A binder at this site on maestro heat-like repeat-containing protein family member 2B, from Galliformes, faces two kinds of chemistry: helices that mix hydrophobic and charged side chains, and neighbouring loops rich in arginine. Here a series of nanobody variants is ranked against that surface. All structures and binding effects are computed, and nothing has been measured.

Target: MISLLSHAAEGNFQPVLDTLTIFASRLCKGRHARRSARKKMELNSARAQATRSALMLAHGRLALRASKEQLLARLEGDIVGNILLLYSCSCRDLQNKLALVQSITDLSSAFQAVGDSGRFKPSLKGKLLEILMDLLKEYYLGTPVSPVPLHVVLALEQLR

Starting nanobody: EVQLVESGGGLVQAGGSLRLFCAASGFEVHLYFMAWLRQAPGKRREWVADIFFNGMTDYADSVKDRFTISRDNAKNTVSLQMNSLKPEDTAIYFCARRSVMDDIDDLARGSPNTYWGQGTQVTVSS

A model of the two together, with the target as the first chain:
Amino acid sequence: MISLLSHAAEGNFQPVLDTLTIFASRLCKGRHARRSARKKMELNSARAQATRSALMLAHGRLALRASKEQLLARLEGDIVGNILLLYSCSCRDLQNKLALVQSITDLSSAFQAVGDSGRFKPSLKGKLLEILMDLLKEYYLGTPVSPVPLHVVLALEQLR
Amino acid sequence: EVQLVESGGGLVQAGGSLRLFCAASGFEVHLYFMAWLRQAPGKRREWVADIFFNGMTDYADSVKDRFTISRDNAKNTVSLQMNSLKPEDTAIYFCARRSVMDDIDDLARGSPNTYWGQGTQVTVSS
């Protein structure tokens, strides 16, 4: 992604977010229905997981370009909700986990950049911290080496 | 403290309608993954419907197009509108706050981080 997207995002925030919301909903439609092994393979394909990761990252990148009013209006229901929906219907591989953590990091940076006098709502901040802590708990001394714990710790520090 | 209190259950004739309510305290329902489950006598608990952070809803095939989950963020409640009720819908209905990390099989088995209410009985007579 190049700086041209950042120049366009400020004037196009609403249509881009609406489009991302439609894609997130489509990728996760019927996520709870019992499915054949064939349908499970299609939903868990490398292409589907890469698309979910890219969409999570796109929400974070979009938030970095949003005004304070746009963030306050759309953050909880649309931006955070879509990121968590995409993650919840993913196979939660390395790429999906890193995309989740990076998108949360981008959200924290977006509020810092707009000079937010209101800060994250305590309830939303608590929810994001809970998600990061739950992800960190998957890793312990006997776990194979992974970059996820480092990125989670950095995200936790930034949300502090 | 997290609490969920279900209400609105009762006896209704087949073909009738009923609306269940779940009053939540200790958290804001719009920031969590909320669900309705049910348990018929002698059967395992099964997922019925959920409502996600962004308002997206999903339904079990057995209730699709008959049941509608909704929430009222101002009152901090989740509702289940049940139309065209069948005797097979007879069960104890539970409101739950779900973990994002669980799927429907984990939820039915009782996920460690899921909060449950006491349930409300729905009985559909033929």
């Amino acid at each position: 992604m190049i700086s041209l997207l950042s120049h366009a995002a400020e004037g196009n925030f609403q249509p881009v977010l609406d489009t991302l919301t439609i894609f997130a909903s489509r990728l996760c439609k019927g996520r709870h229905a019992r499915r054949s092994a064939r349908k499970k393979m299609e939903l868990n394909s490398a292409r589907a997981q890469a698309t979910r990761s890219a969409l999570m990252l796109a929400h974070g990148r979009l938030a970095l370009r949003a005004s304070k009013e746009q963030l306050l209006a759309r953050l909880e229901g649309d931006i955070v909700g879509n990121i968590l929906l995409l993650y919840s219907c993913s196979c939660r591989d390395l790429q999906n986990k890193l995309a989740l953590v990076q998108s949360i990091t981008d959200l924290s940076s977006a509020f810092q950049a707009v000079g937010d006098s209101g800060r994250f709502k305590p309830s939303l901040k608590g929810k994001l911290l809970e998600i990061l802590m739950d992800l960190l708990k998957e890793y312990y001394l006997g776990t194979p080496v992974s970059p996820v714990p480092l990125h989670v710790v950095l995200a936790l520090e930034q949300l502090r | 403290e997290v609490q969920l209190v279900e209400s609105g259950g009762g006896l209704v004739q087949a073909g009738g309608s009923l609306r269940l309510f779940c009053a939540a305290s200790g958290f804001e329902v719009h920031l969590y993954f909320m669900a309705w489950l049910r348990q018929a006598p002698g059967k395992r608990r099964e997922w019925v419907a959920d409502i996600f952070f962004n308002g997206m809803t999903d339904y079990a095939d057995s209730v699709k197009d008959r049941f509608t989950i909704s929430r009222d963020n101002a009152k901090n409640t989740v509702s289940l509108q049940m139309n065209s009720l069948k005797p097979e819908d007879t069960a104890i209905y539970f409101c739950a706050r779900r973990s994002v990390m669980d799927d429907i099989d984990d939820l039915a088995r009782g996920s460690p981080n899921t909060y449950w209410g006491q349930g409300t009985q729905v009985t559909v007579s033929s």

Numbering runs sequentially along each chain, not by an antibody scheme. Residues belong to the nanobody, whose binding loops are CDR1, CDR2 and CDR3, unless marked as the target's.

Round 1 makes Tyr32→Phe in CDR1 and Asn54→Phe in CDR2, and predicted binding is greatly reduced. In the starting design, Tyr32 rests against target Lys127, while Asn54 lies on target Gly81 and hydrogen-bonds to target Asn82. Both changes remove polar groups, but the variant cannot be placed reliably, so its contacts are unknown.

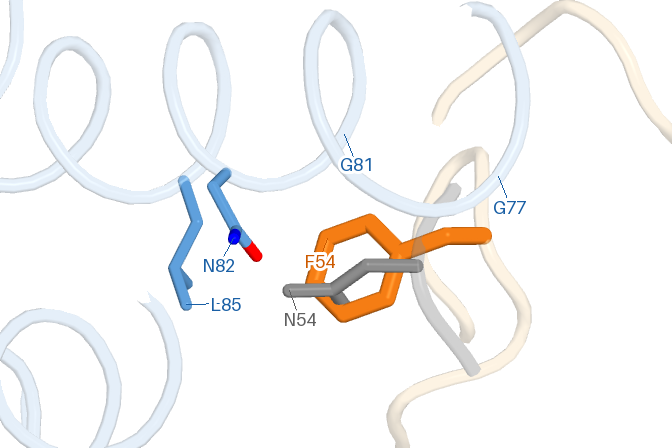
Asn54→Phe near target Gly81 and Asn82, with the old side chain gray, the new one orange and target residues blue. In every panel, a dashed line is a polar contact in that particular model; the description keeps to bonds found in a majority of the models.

In round 2, Leu31→Arg and Phe33→Ile in CDR1, with Asp102→Leu in CDR3, are predicted to destabilize the complex. Leu31 originally meets target Glu76, Ser123 and Leu124, Phe33 meets target Arg31, and Asp102 grazes target Arg92. The new arrangement is too uncertain to interpret, and the starting design stays.

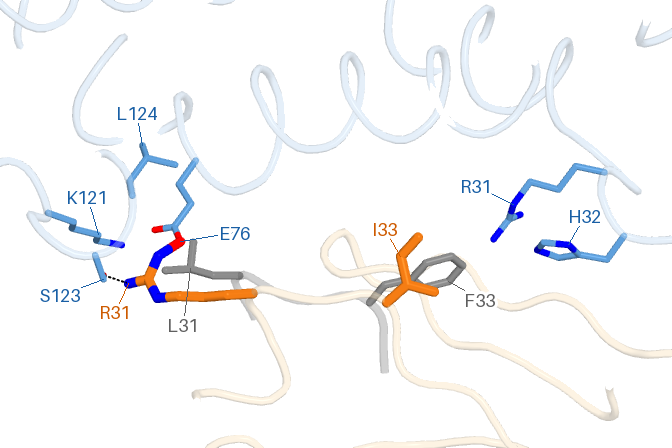
Leu31→Arg and Phe33→Ile with target Arg31, Glu76, Ser123 and Leu124.

Round 3 pairs Thr57→Ile in CDR2 with Ile104→Pro in CDR3, and predicted binding is greatly improved. Neither residue at 57 holds a steady contact. Ile104 touches target His32, whereas Pro104 lies against target Arg31 and Arg92, and Asp105 replaces Asp50 as the salt-bridge partner of target Arg31. Proline's restricted backbone may favor a better loop shape, though its effect is not isolated. Both changes carry forward.

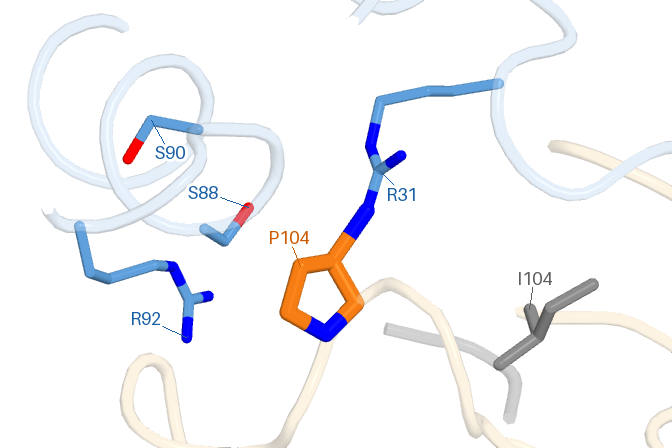
Ile104→Pro near target Arg31 and Arg92, with the old binder laid onto the new pose.

Val100→Ile, Met101→Leu and Asn113→Tyr, all in CDR3, reduce predicted binding in round 4. Position 100 trades target Tyr87 for target Leu84, and Tyr113 settles against target Asp134. Leu101 loses methionine's contacts with target Ile131 and Leu135, suggesting that a branched chain reaches this hydrophobic patch less well.

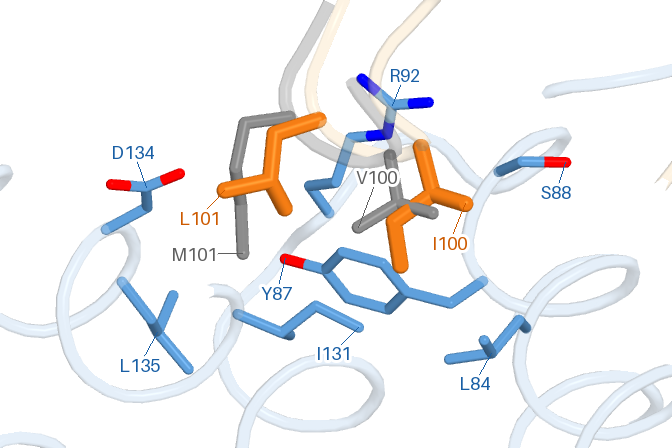
Met101→Leu and Val100→Ile among target Leu84, Tyr87, Ile131 and Leu135.

Round 5, with Tyr32→Trp in CDR1 and Met56→Gly and Ile57→Val in CDR2, is predicted to destabilize the complex. Trp32 touches target Lys127 and Glu130 but lacks tyrosine's hydrogen bond to the latter. Glycine gives up methionine's packing against target Cys28 and Leu85, and nearby Asn54 also loses contacts. Position 57 still has no steady partner.

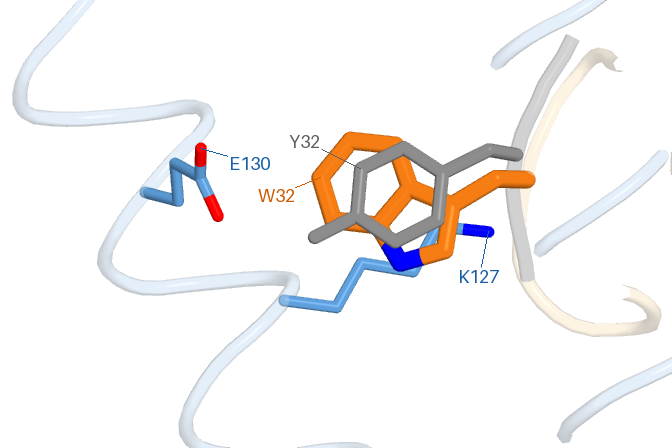
Tyr32→Trp beside target Lys127 and Glu130.

Round 6 brings Asp50→Ala and Phe53→Leu in CDR2 and Asn113→Ile in CDR3, leaving predicted binding essentially unchanged. Asp50 and Asn113 only brush the target, so may have little to lose. Leu53 keeps target Gly81 but loses the ring's contacts with target Val80, Leu84 and Lys127; the contacts do not explain why this is tolerated. The round 3 design stays.

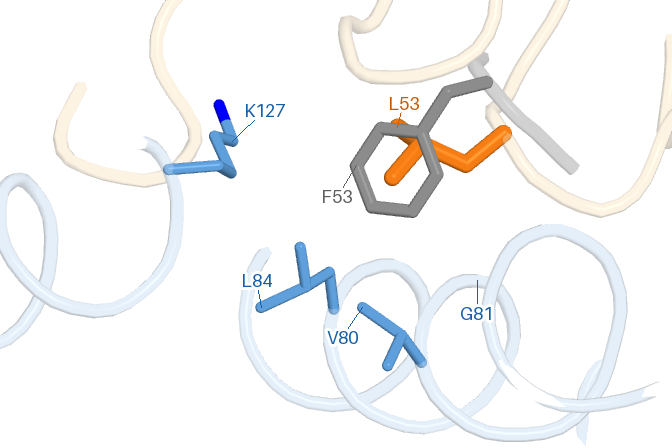
Phe53→Leu with target Val80, Gly81, Leu84 and Lys127.

With Phe52→Leu in CDR2 and Asp105→Leu and Asn113→Gln in CDR3, round 7 reduces predicted binding. Position 52 exchanges target Leu84 for target Arg31, and Leu105 cannot keep aspartate's salt bridge to that arginine. Asp50 takes over the bridge and Gln113 meets target Asp134, apparently without making up the loss.

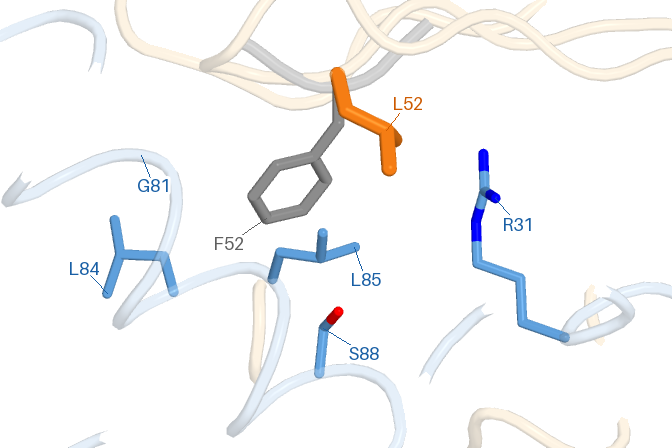
Phe52→Leu near target Arg31, Leu84 and Leu85.

In round 8, His30→Tyr in CDR1 and Met101→Val in CDR3 are predicted to destabilize the complex severely. Tyr30 preserves the hydrogen bond to target Glu76. The shorter Val101 loses both target Ile131 and the backbone hydrogen bond to target Arg92, again suggesting that methionine's length and flexibility matter.

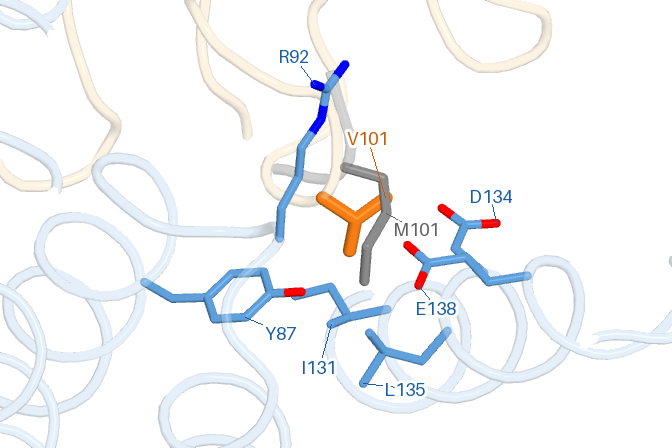
Met101→Val with target Tyr87, Arg92, Ile131 and Leu135.

Round 9 makes Phe52→Tyr in CDR2 and Leu107→Phe in CDR3, and predicted binding is improved. Tyr52 keeps target Leu85 but loses target Leu84. Phe107 meets target His32 as leucine does, and its flat ring may suit the imidazole better. Ile57 and Asp58 also gain contacts with target Lys29. This becomes the best design so far.

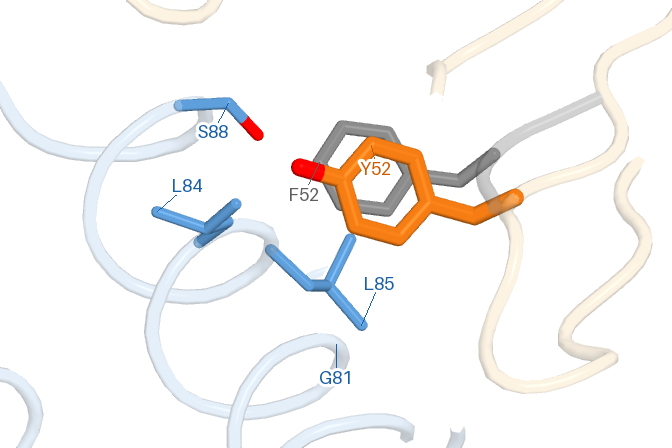
Phe52→Tyr beside target Leu84 and Leu85.

Phe33→Glu in CDR1, Tyr52→Phe in CDR2 and Ser111→Gly in CDR3 are together predicted to stabilize the complex in round 10. Where Phe33 leans on target His32, Glu33 forms a salt bridge with target Arg31, as Asp50 now does too. The restored Phe52 covers target Gly81, Leu84 and Leu85, while position 111 has no lasting contact either way. Charge pairing and broader packing may both help, and all three changes carry forward.

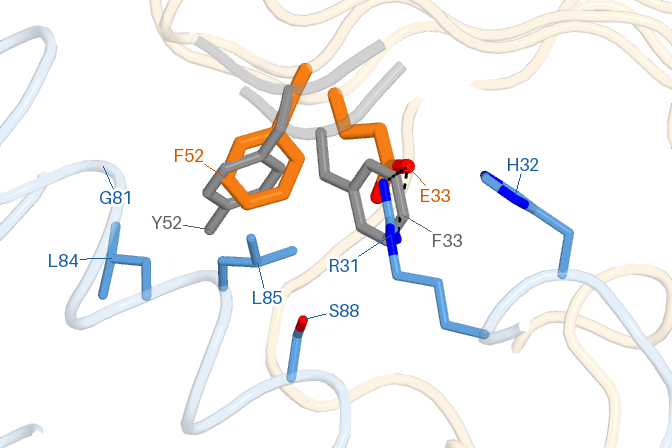
Tyr52→Phe and Phe33→Glu with target Arg31, Gly81, Leu84 and Leu85.

Round 11 introduces Tyr32→Arg in CDR1, Phe53→Trp in CDR2 and Asp102→Ser in CDR3, and predicted binding is reduced. Arg32 replaces the hydrogen bond to target Glu130 with a salt bridge but sits near target Lys127, where repulsion may offset the gain. Trp53 keeps most of phenylalanine's packing and also reaches that lysine. Ser102 retains the backbone hydrogen bond to target Arg92.

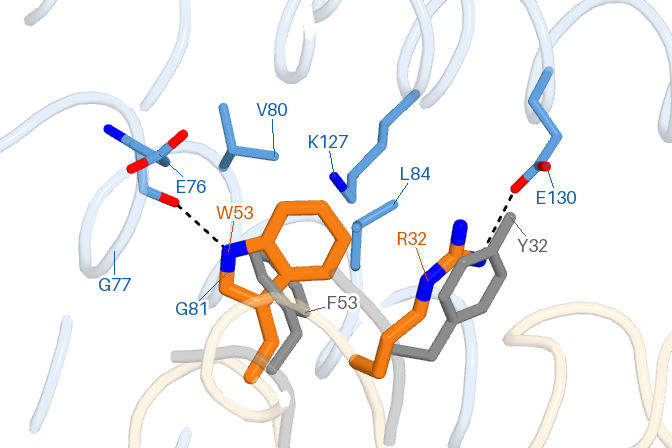
Phe53→Trp and Tyr32→Arg near target Val80, Leu84, Lys127 and Glu130.

In round 12, Asn54→Gln in CDR2 with Pro104→Glu and Asp106→Glu in CDR3 sharply reduces predicted binding. The longer Gln54 only skims the helix, losing asparagine's hydrogen bond to the backbone of target Gly77. Position 104 shifts from target Arg35 and Arg92 to target Arg31 and His32, while position 106 leaves target Arg34 for a salt bridge with target Arg92. CDR3 appears to rearrange unfavorably.

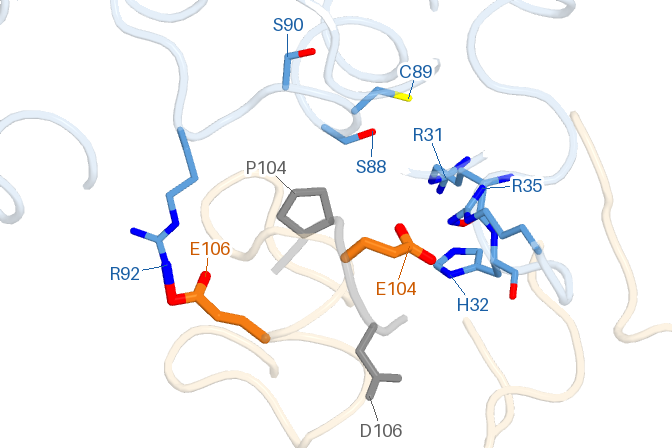
Pro104→Glu and Asp106→Glu among target Arg31, His32, Arg35 and Arg92.

Round 13 combines Leu31→His in CDR1 with Val100→Ser in CDR3 and is predicted to destabilize the complex strongly. His31 keeps leucine's contacts and adds a hydrogen bond to target Glu76. Ser100 loses valine's packing against target Ser88 and Ile131, and a small polar side chain probably fills this partly hydrophobic space poorly.

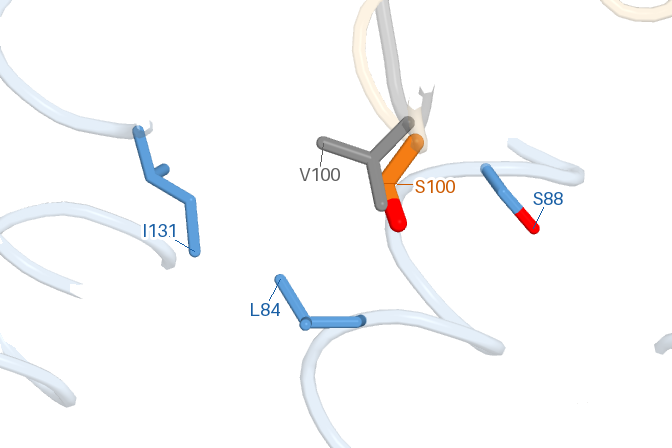
Val100→Ser with target Leu84, Ser88 and Ile131.

After Glu33→Trp in CDR1, Asp58→Thr in CDR2 and Pro104→Trp in CDR3, predicted binding is reduced in round 14. Trp33 touches target Arg31 but cannot form glutamate's salt bridge, while position 58 stays against target His32. Despite its bulk, Trp104 hardly reaches the target, losing proline's backbone hydrogen bond to target Arg35 and its contact with target Arg92.

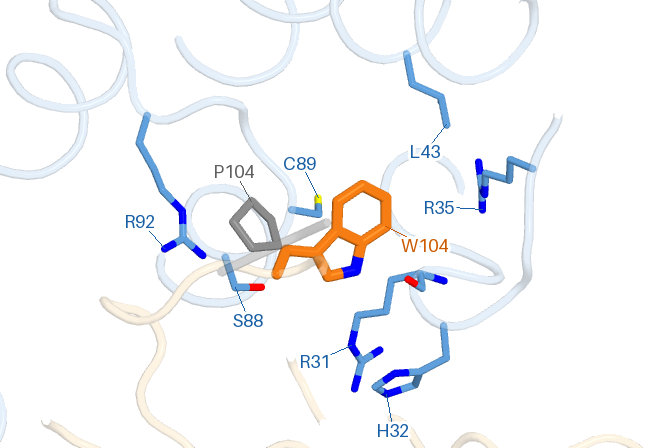
Pro104→Trp near target Arg31, Arg35, Ser88 and Arg92.

Round 15 makes Glu28→Ser in CDR1 and Val100→Tyr in CDR3, a pair predicted to destabilize the complex. Position 28 gives up only a glancing contact with target Ser123. Tyr100 leaves target Ser88, hydrogen-bonds to target Asp134 and meets target Tyr87, which Met101 no longer touches. The large ring may be displacing its neighbour.

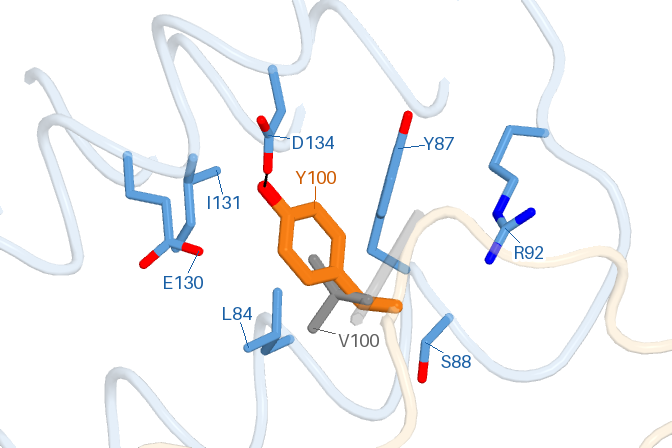
Val100→Tyr among target Tyr87, Ser88, Ile131 and Asp134.

Asn54→Met in CDR2 and Val100→Ile in CDR3 reduce predicted binding in round 16. Met54 still touches target Gly77 but lacks the amide to hydrogen-bond with its backbone. Ile100 adds target Tyr87 to valine's contacts, yet Met101 and Pro104 lose their backbone hydrogen bonds to the target. Even one extra carbon may disturb CDR3, although either change could be responsible.

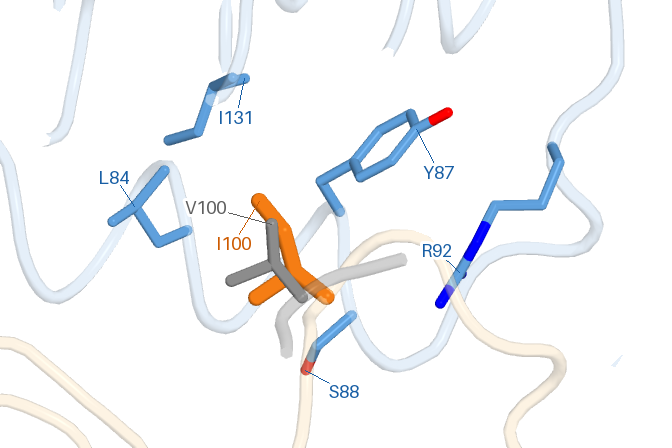
Val100→Ile with target Leu84, Tyr87, Arg92 and Ile131.

In round 17, the adjacent CDR3 changes Pro104→Glu and Asp105→Tyr are predicted to destabilize the complex greatly. Glu104 again leaves proline's partners for target Arg31 and His32. Asp105 lies against target Arg35 and Lys40, holding the arginine by a salt bridge and a backbone hydrogen bond, whereas Tyr105 finds no steady partner. Moving the negative charge one position along does not appear to preserve its role.

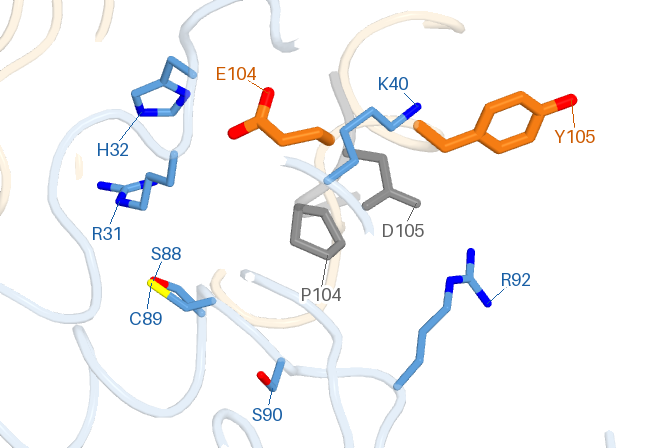
Pro104→Glu and Asp105→Tyr near target Arg31, His32, Lys40 and Arg92.

Round 18 makes Asp50→Tyr in CDR2 and Asp105→Trp in CDR3, and predicted binding is reduced. Tyr50 stays against target His32, and Trp105 spreads across target Arg35, Lys40, Leu43 and Asn44. The aspartates' salt bridges to target Arg31 and Arg35 are gone, however, and aromatic packing seems a poor substitute at this basic surface.

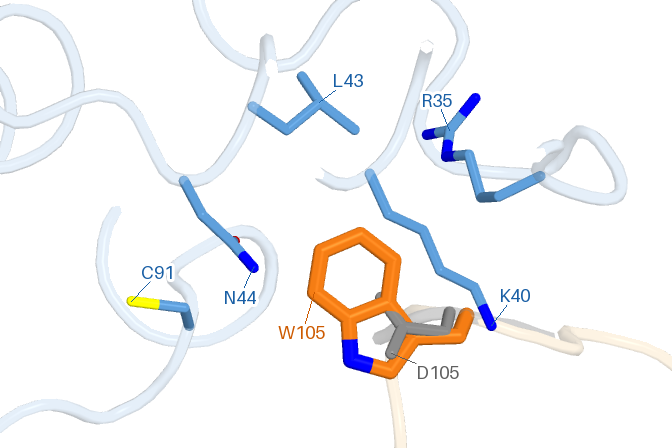
Asp105→Trp beside target Arg35, Lys40, Leu43 and Asn44.

The round 10 design ranks best overall, with a confidently modelled interface and predicted binding greatly improved over the start. It carries Phe33→Glu, Thr57→Ile, Ile104→Pro, Leu107→Phe and Ser111→Gly.

Final nanobody: EVQLVESGGGLVQAGGSLRLFCAASGFEVHLYEMAWLRQAPGKRREWVADIFFNGMIDYADSVKDRFTISRDNAKNTVSLQMNSLKPEDTAIYFCARRSVMDDPDDFARGGPNTYWGQGTQVTVSS

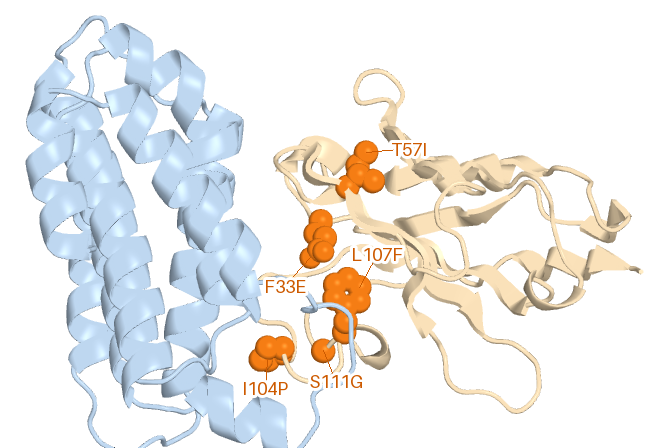
The whole final complex, with the target pale blue, the binder pale orange and side chains that differ from the start as orange spheres.

Against the target's helices, the predictions favor hydrophobic side chains of well-matched size: Phe52 on target Leu84 and Leu85, a compact Val100 at target Ser88 and Ile131, and a long, flexible Met101 reaching target Ile131 and Leu135. Phe53 adds packing, though a variant with leucine there ranks about the same. Alongside them, the neutral hydrogen-bonding groups of Tyr32 and Asn54 appear to suit target Glu130 and the backbone of target Gly77.

Against the basic loops, the predictions favor acids at 33 and 50 for target Arg31 and at 105 for target Arg35, with Phe107 on target His32. They also favor proline at 104, in a CDR3 whose backbone at 100 to 102 hydrogen-bonds to target Arg92. They disfavor enlarging Val100 or making it polar, branching at 101, lengthening Asn54, placing positive charge beside target Lys127, and trading the proline or the salt-bridging acids for bulk. Because every round combines changes, each of these preferences remains an inference.